# Stepwise Substitution in a Minibinder against a Sphingomonas DUF2383 Protein

The target is a DUF2383 domain-containing protein from Sphingomonas.

Target sequence: MNYDEMLHTLEEHHRRIIDGIGKIERHCAASCPGSDQLAKDRQSLTDASLARSKFVSETVVPALLEDADTDLRSALSDLLVALTAKRLMSNAHIAKWTYASIEADWAGYCSGARDIWAMMKTQIERERRALITQLRLRSADKKRASVSRPGEFLGEDA

Starting minibinder sequence: GDKELIERILRRMERLGRKWPSLSAEEIRRDAREFLEEVRREAEATDDPELRRIILTSIDPFSFLR

In silico complex, binder last:
Amino acid sequence: MNYDEMLHTLEEHHRRIIDGIGKIERHCAASCPGSDQLAKDRQSLTDASLARSKFVSETVVPALLEDADTDLRSALSDLLVALTAKRLMSNAHIAKWTYASIEADWAGYCSGARDIWAMMKTQIERERRALITQLRLRSADKKRASVSRPGEFLGEDA
Amino acid sequence: GDKELIERILRRMERLGRKWPSLSAEEIRRDAREFLEEVRREAEATDDPELRRIILTSIDPFSFLR
């Protein structure tokens, strides 16, 4: 997977998470506890968040760590620490809020969920600043390197 | 208990991360692999199955280093 493909894929992961948050925000706004649709939307957001986490940790970070300078290594460290802290909080939230406990305390569930969504949005912003910015720079550098090689151009456009 | 273990894991993660700017990519991978192995052992040693599950499903951001 090249840098442009990673960039597009990461942006799609972020869009899916933001869309998933929006669905649950609407449930909380409607004051409608414990529906089958809420359960489906909670699972879908959990799956989207896990898929983003796996893509970042298994594809993006390994690609960027090669040839990383000191500043990038520091940014990757801060990002992974924050992502793990967010994962701990999210997974604790999921374990706390079962169908029965949501029905028993709808306001408490929605309050806790808003805290988790804020952490998710903050993590997306961290990934935009550290990962998306770097992927754009490396993609542009690869394009410049391809254009800058003298003599190679003569045989490739036949 | 629970709070103490999670706080220890977070502190070790922060200490690990502070070393990364001075390490090679291979050294970072090795340190993260060792950290994952230590955390898995500690989580499996706990008597709280919910806490064990929360920890083991939350350290995946470091799985890039397997």

The structures and binding outcomes below are all computed by models; none has been measured.

## 1. Phe62Trp

The first step makes the substitution Phe62Trp in the binder's third helix, and predicted binding is stronger. Phe62 only grazes the target's Leu80 and Thr84, whereas Trp62 packs against Thr84 and forms a hydrogen bond with it. Trp is larger than Phe and, unlike it, carries a polar NH group, which probably suits a site that offers both a threonine and nonpolar surface. Trp62 enters the working design.

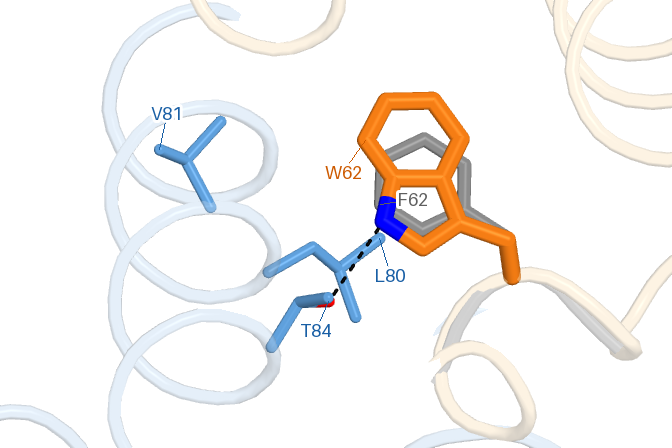
Close-up of Phe62Trp, with the old side chain in gray, the new one in orange and target residues Leu80, Val81 and Thr84 in blue. Only one of the repeated predictions is pictured each time, with dashes for its possible hydrogen bonds; the discussion ignores those that don't recur across predictions.

## 2. Ala25Leu

Ala25Leu, at the second helix of the binder, comes out ahead in the prediction. Ala25 makes only slight contact with the target's Leu65 and Arg73; Leu25 packs against Leu65 and Glu66. Nearby, the binder's Trp20 also gains packing on the target's Leu65. A larger nonpolar side chain probably covers this greasy patch better than alanine's single methyl group. The working design now carries Leu25 as well as Trp62.

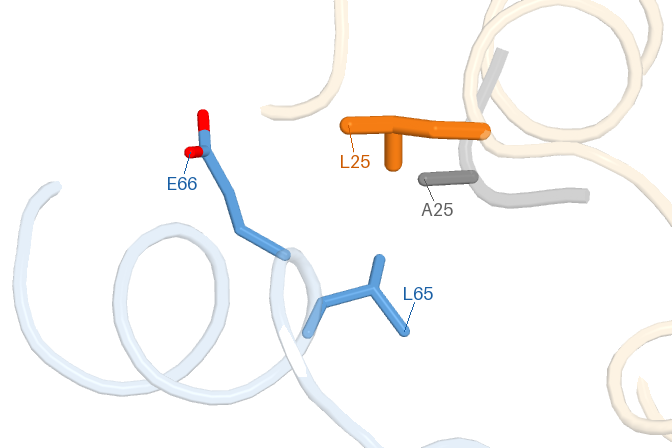
Close-up of Ala25Leu beside target residues Leu65 and Glu66.

## 3. Leu25Phe

The same position is tested again with Leu25Phe, and the modelled interaction gets much weaker. Phe25 still packs on the target's Leu65 but gives up Glu66, and the binder's Ser58 loses its backbone hydrogen bond to the target's Arg87. Since both side chains are nonpolar, the likelier difficulty is the size and flat shape of the ring. Leu25 stays.

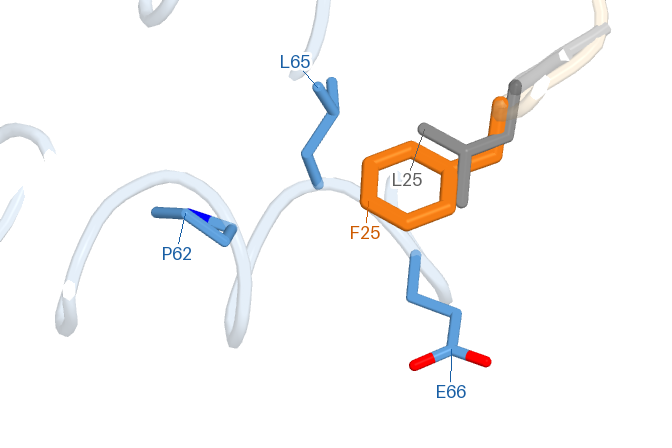
Close-up of Leu25Phe with target residues Pro62, Leu65 and Glu66.

## 4. Trp62Ile

Trp62Ile is predicted to destabilize the complex strongly. Trp62 holds a hydrogen bond to the target's Thr84, while Ile62 merely brushes that residue. Isoleucine is smaller and has no polar group in its side chain, so it can neither replace the hydrogen bond nor, probably, cover as much surface. The working design keeps Trp62.

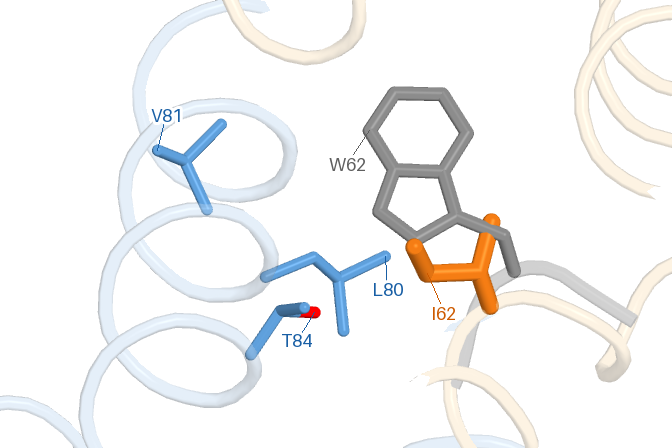
Close-up of Trp62Ile with target residues Leu80, Val81 and Thr84.

## 5. Ser58Lys

For Ser58Lys, in the third helix, the predicted effect is strongly negative. Ser58 sits close against the target: its backbone hydrogen-bonds to Arg87, its side chain to Asn91, and it packs on Arg87 and Leu88. The model cannot place Lys58 with any confidence. A long, positively charged side chain is probably unwelcome in a tight spot beside the target's own arginine. The substitution is dropped.

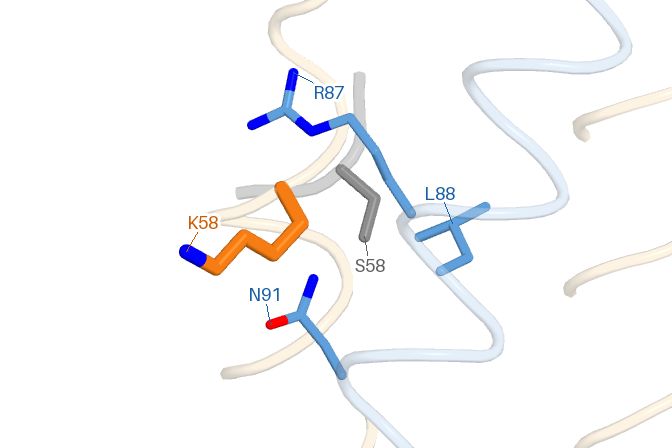
Close-up of Ser58Lys with target residues Arg87, Leu88 and Asn91.

## 6. Glu14Gln

Glu14Gln, in the first helix, leaves predicted binding essentially unchanged. Glu14 touches the target's Val81 only lightly, and Gln14 does the same. The substitution removes a negative charge while nearly preserving size, so that charge probably matters little here. The working design retains Glu14.

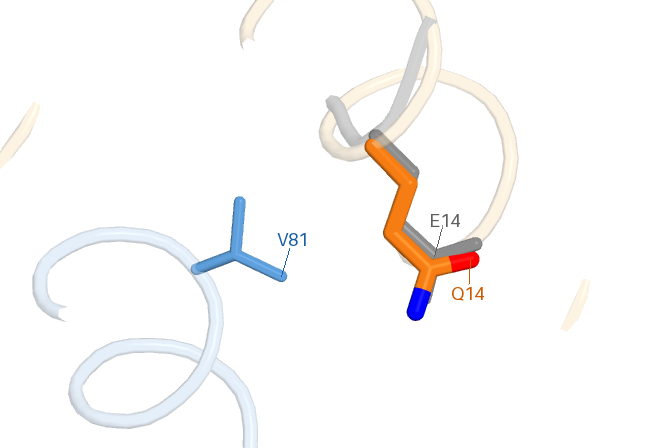
Close-up of Glu14Gln with target residue Val81.

## 7. Ser24Asp and Phe64Val

Two substitutions are made together, Ser24Asp in the loop after the first helix and Phe64Val near the end of the third; the pair falls far behind in the prediction. Ser24 has a faint contact with the target's Arg73, which Asp24 does not keep. Val64 still packs on the target's Ser57 and Glu58, as Phe64 does, and the binder's Trp62 even gains packing on Val81. These contacts do not account for so large a drop, and the pair cannot show which substitution causes it. Neither is kept.

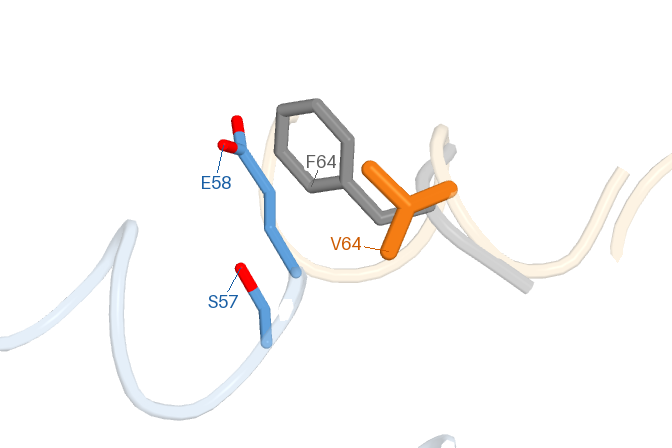
Close-up of Phe64Val with target residues Ser57 and Glu58.

## 8. Leu10Met and Ser58Gly

This step combines Leu10Met in the first helix with Ser58Gly in the third, and predicted binding is stronger. Met10 keeps the packing on the target's Ala85 but not that on Leu88. Gly58 gives up the hydrogen bonds of Ser58 and only skims the surface. Elsewhere the binder's Ile6 now packs on Leu88, and Ile54 gains a backbone hydrogen bond to Asn91 and packing on Ala95, although Trp20 and Thr57 each lose a backbone hydrogen bond. One possible reading is that the small glycine lets the third helix settle better, but the two substitutions are not separated. Both join the working design.

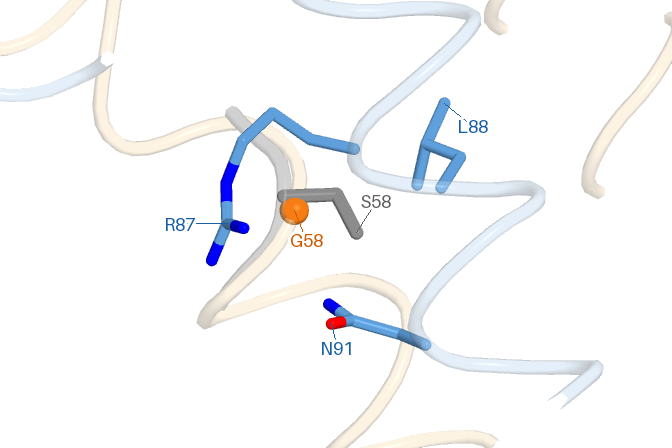
Close-up of Ser58Gly with target residues Arg87, Leu88 and Asn91.

## 9. Phe64Leu

Phe64Leu is predicted to weaken binding. Leu64 retains the packing on the target's Ser57 and Glu58 and adds Lys54, so the listed contacts do not explain the result. What leucine lacks is the aromatic ring, which may be what this position favors. Phe64 remains in place.

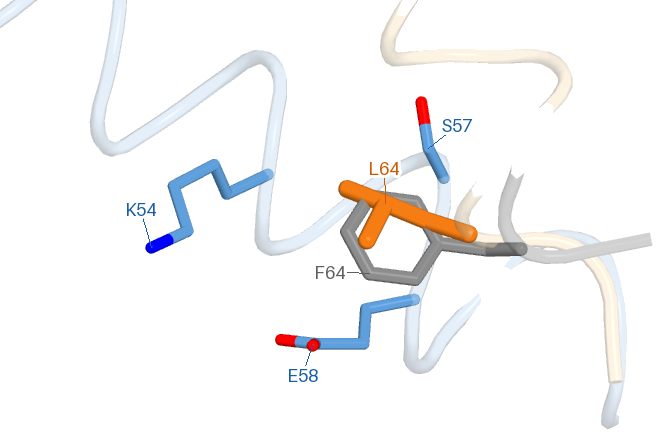
Close-up of Phe64Leu with target residues Lys54, Ser57 and Glu58.

## 10. Glu14Lys

With Glu14Lys, the prediction is about level with the working design. Lys14, like Glu14, does no more than graze the target's Val81. Even a reversal of charge has little consequence, probably because the side chain is barely engaged with the target. Glu14 is retained.

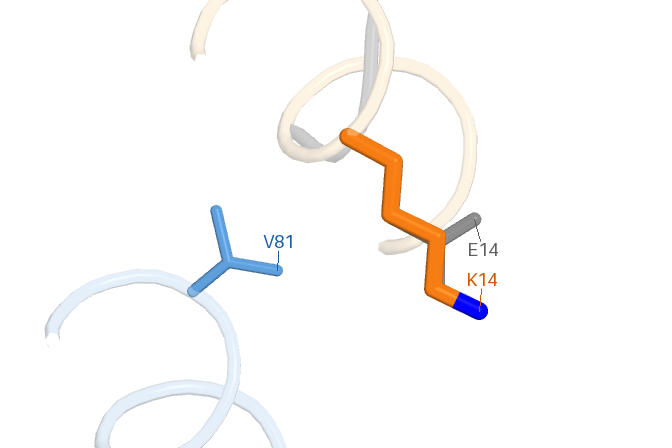
Close-up of Glu14Lys with target residue Val81.

## 11. Glu14Tyr

Glu14Tyr also makes no real difference to predicted binding. Tyr14 has the same light contact with the target's Val81, so its added aromatic surface seems to find nothing to cover. The binder's Phe64 shifts its packing from the target's Glu58 toward Val61, Pro62 and Leu65, while the binder's Leu65 loses its contact with the target's Leu80. The working design is unchanged.

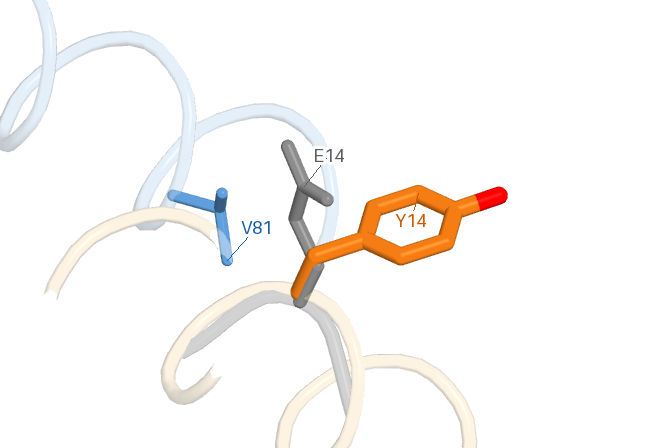
Close-up of Glu14Tyr with target residue Val81.

## 12. Ile54Leu

Ile54Leu, in the third helix, comes out far behind in the prediction. Leu54 keeps every listed contact of Ile54: the backbone hydrogen bond to the target's Asn91 and the packing on Asn91, Ala92 and Ala95. The losses lie in the first helix, where Ile6 no longer packs on Leu88 nor Met13 on Val81. Leucine and isoleucine match in size and polarity, so their different branching is a plausible cause, though the contacts do not prove it. Ile54 stays.

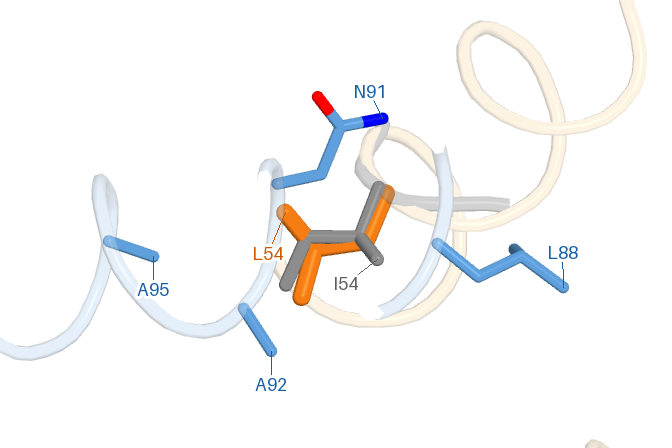
Close-up of Ile54Leu with target residues Leu88, Asn91, Ala92 and Ala95.

## 13. Arg29Gln

The predicted effect of Arg29Gln, in the second helix, is negative. Arg29 lightly touches the target's Glu66, and Gln29 has no steady contact with the target. Glutamine is neutral, so the likely cost is the attraction between opposite charges. A regained backbone hydrogen bond from the binder's Thr57 to the target's Arg87 does not offset it. Arg29 is kept.

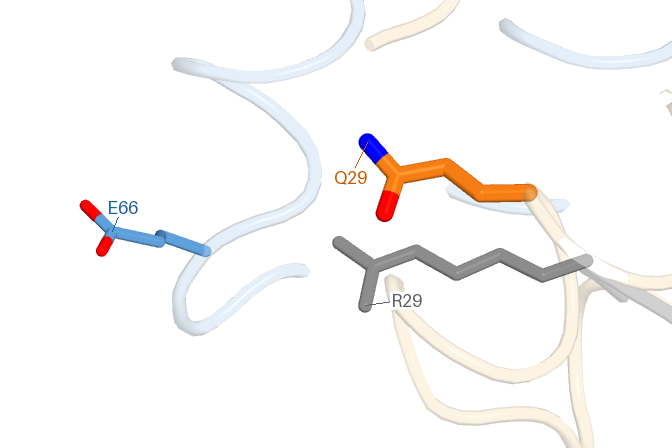
Close-up of Arg29Gln with target residue Glu66.

## 14. Glu50Ile

Glu50Ile, at the start of the third helix, weakens the modelled interaction. Glu50 packs on the target's Ala95, but Ile50 hardly reaches it. The shorter isoleucine side chain probably covers less of the alanine, despite being more nonpolar. The working design keeps Glu50.

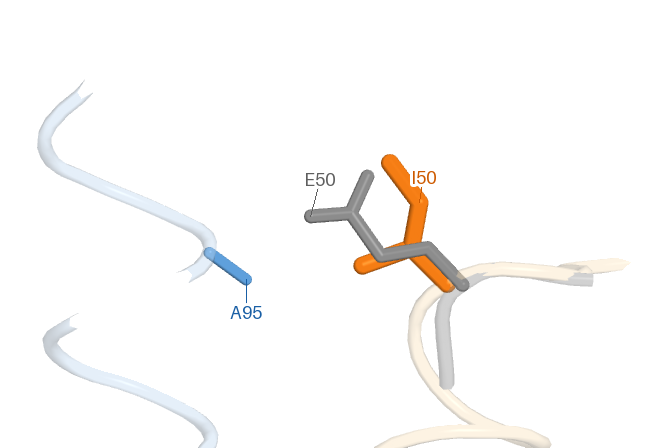
Close-up of Glu50Ile with target residue Ala95.

## 15. Glu50Gln and Thr57Ile

Glu50Gln and Thr57Ile, both in the third helix, are introduced together, and the pair is predicted to destabilize the complex. Gln50 packs on the target's Ala95 just as Glu50 does. Thr57 has a hydrogen bond to the target's Asn91, which Ile57 only brushes. Isoleucine's side chain cannot form such a bond, so its loss may contribute, but the pair does not isolate either effect. Both substitutions are set aside.

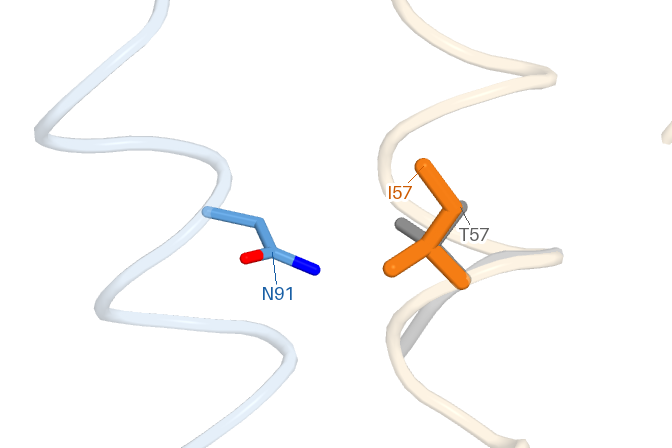
Close-up of Thr57Ile with target residue Asn91.

## 16. Ile54Glu and Leu65Glu

Ile54Glu and Leu65Glu place two glutamates on the binder's third helix, and predicted binding is much weaker. Ile54 packs on the target's Asn91, Ala92 and Ala95, and the binder's Leu65 packs on the target's Leu80. Neither glutamate is placed confidently by the model. Putting negative charge against largely nonpolar surface is probably costly, though the share of each substitution is unknown. The working design stands.

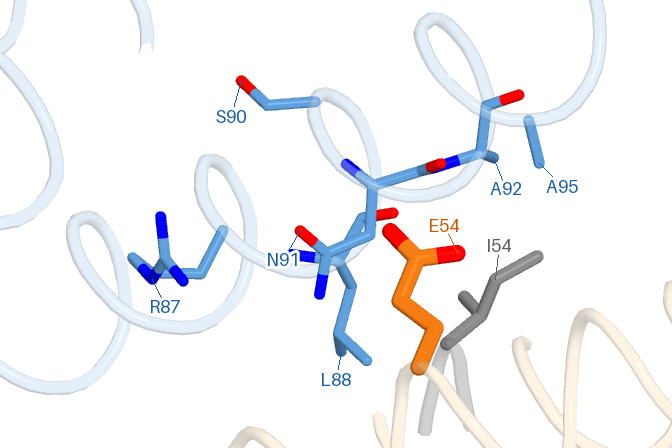
Close-up of Ile54Glu, laid onto the earlier design's pose, with target residues Arg87, Leu88, Ser90, Asn91, Ala92 and Ala95.

## 17. Glu50Tyr

Glu50Tyr lags behind the working design in the prediction. The packing of Glu50 on the target's Ala95 disappears, and Tyr50 finds no steady contact to replace it. The bulky ring is probably a poor match for this small residue. Glu50 remains.

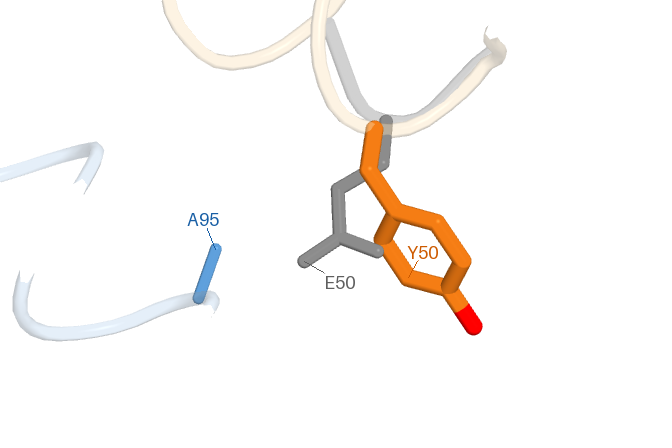
Close-up of Glu50Tyr with target residue Ala95.

## 18. Met10Lys and Gly17Met

Met10Lys and Gly17Met, both in the first helix, are made at once, and the complex is predicted to be strongly destabilized. Met10 packs on the target's Ala85, and the backbone of Gly17 hydrogen-bonds to Ser77. Neither new side chain has a trustworthy position. A charge at 10 and added bulk at 17 are both plausible causes, which this step cannot tell apart. Both are rejected.

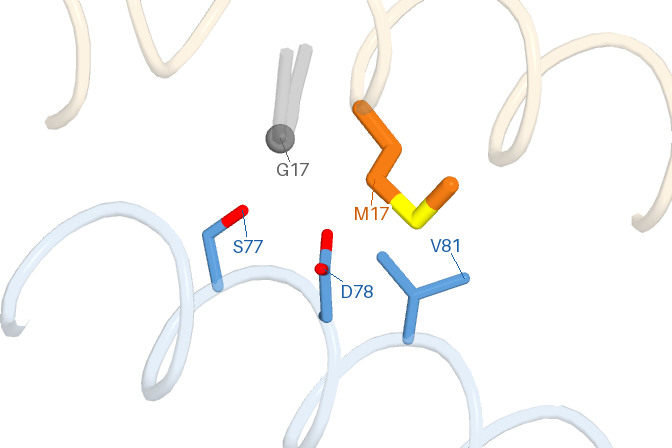
Close-up of Gly17Met with target residues Ser77, Asp78 and Val81.

## 19. Leu25Ala

Leu25Ala makes the modelled interaction weaker. Leu25 packs on the target's Leu65, while Ala25 just touches Arg73. The small side chain probably leaves Leu65 poorly covered, in keeping with the opposite substitution in step 2. Leu25 is retained.

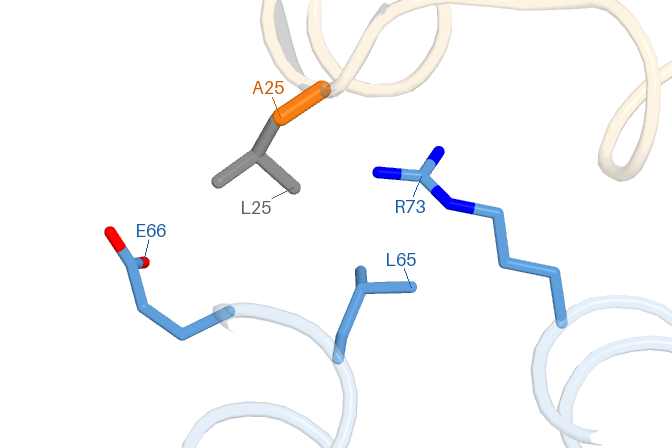
Close-up of Leu25Ala with target residues Leu65, Glu66 and Arg73.

## The final design

The best design overall is the one reached at step 8, with Leu10Met, Ala25Leu, Ser58Gly and Phe62Trp. Its predicted binding is far stronger than that of the starting design.

Final minibinder sequence: GDKELIERIMRRMERLGRKWPSLSLEEIRRDAREFLEEVRREAEATDDPELRRIILTGIDPWSFLR

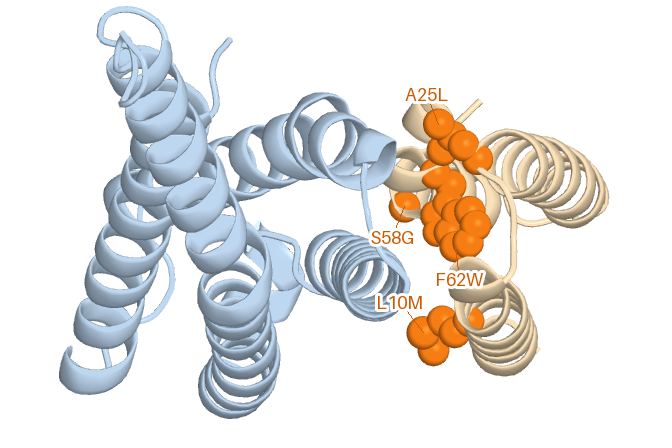
The whole final complex, with the target in pale blue, the binder in pale orange and the side chains that differ from the start as orange spheres.

## What this target wants from a binder

The predictions favor a binder that lays nonpolar side chains along the target's helices and adds a few well-placed polar contacts. On the binder, position 25 calls for a mid-sized nonpolar residue against the target's Leu65: leucine is preferred to both alanine and phenylalanine. Position 62 favors tryptophan, which joins aromatic bulk to a hydrogen bond with Thr84. Position 54 favors isoleucine beside Asn91, Ala92 and Ala95, and even leucine is a poor substitute. Position 64 favors phenylalanine over leucine, for reasons the contacts leave open.

Charge helps only in places. Arg29 is worth keeping near the target's Glu66, and Glu50 is preferred to isoleucine or tyrosine near Ala95. Position 14 tolerates very different side chains and offers little to gain.

Other lessons are less certain. Lysine at 58 is disfavored, while glycine there is supported only together with Met10. Keeping Gly17, Thr57 and the binder's Leu65 seems prudent, but their replacements were tested only in pairs. What to avoid, on these predictions, is charge set against the nonpolar surface, bulk where the fit is close, and the assumption that similar side chains are interchangeable.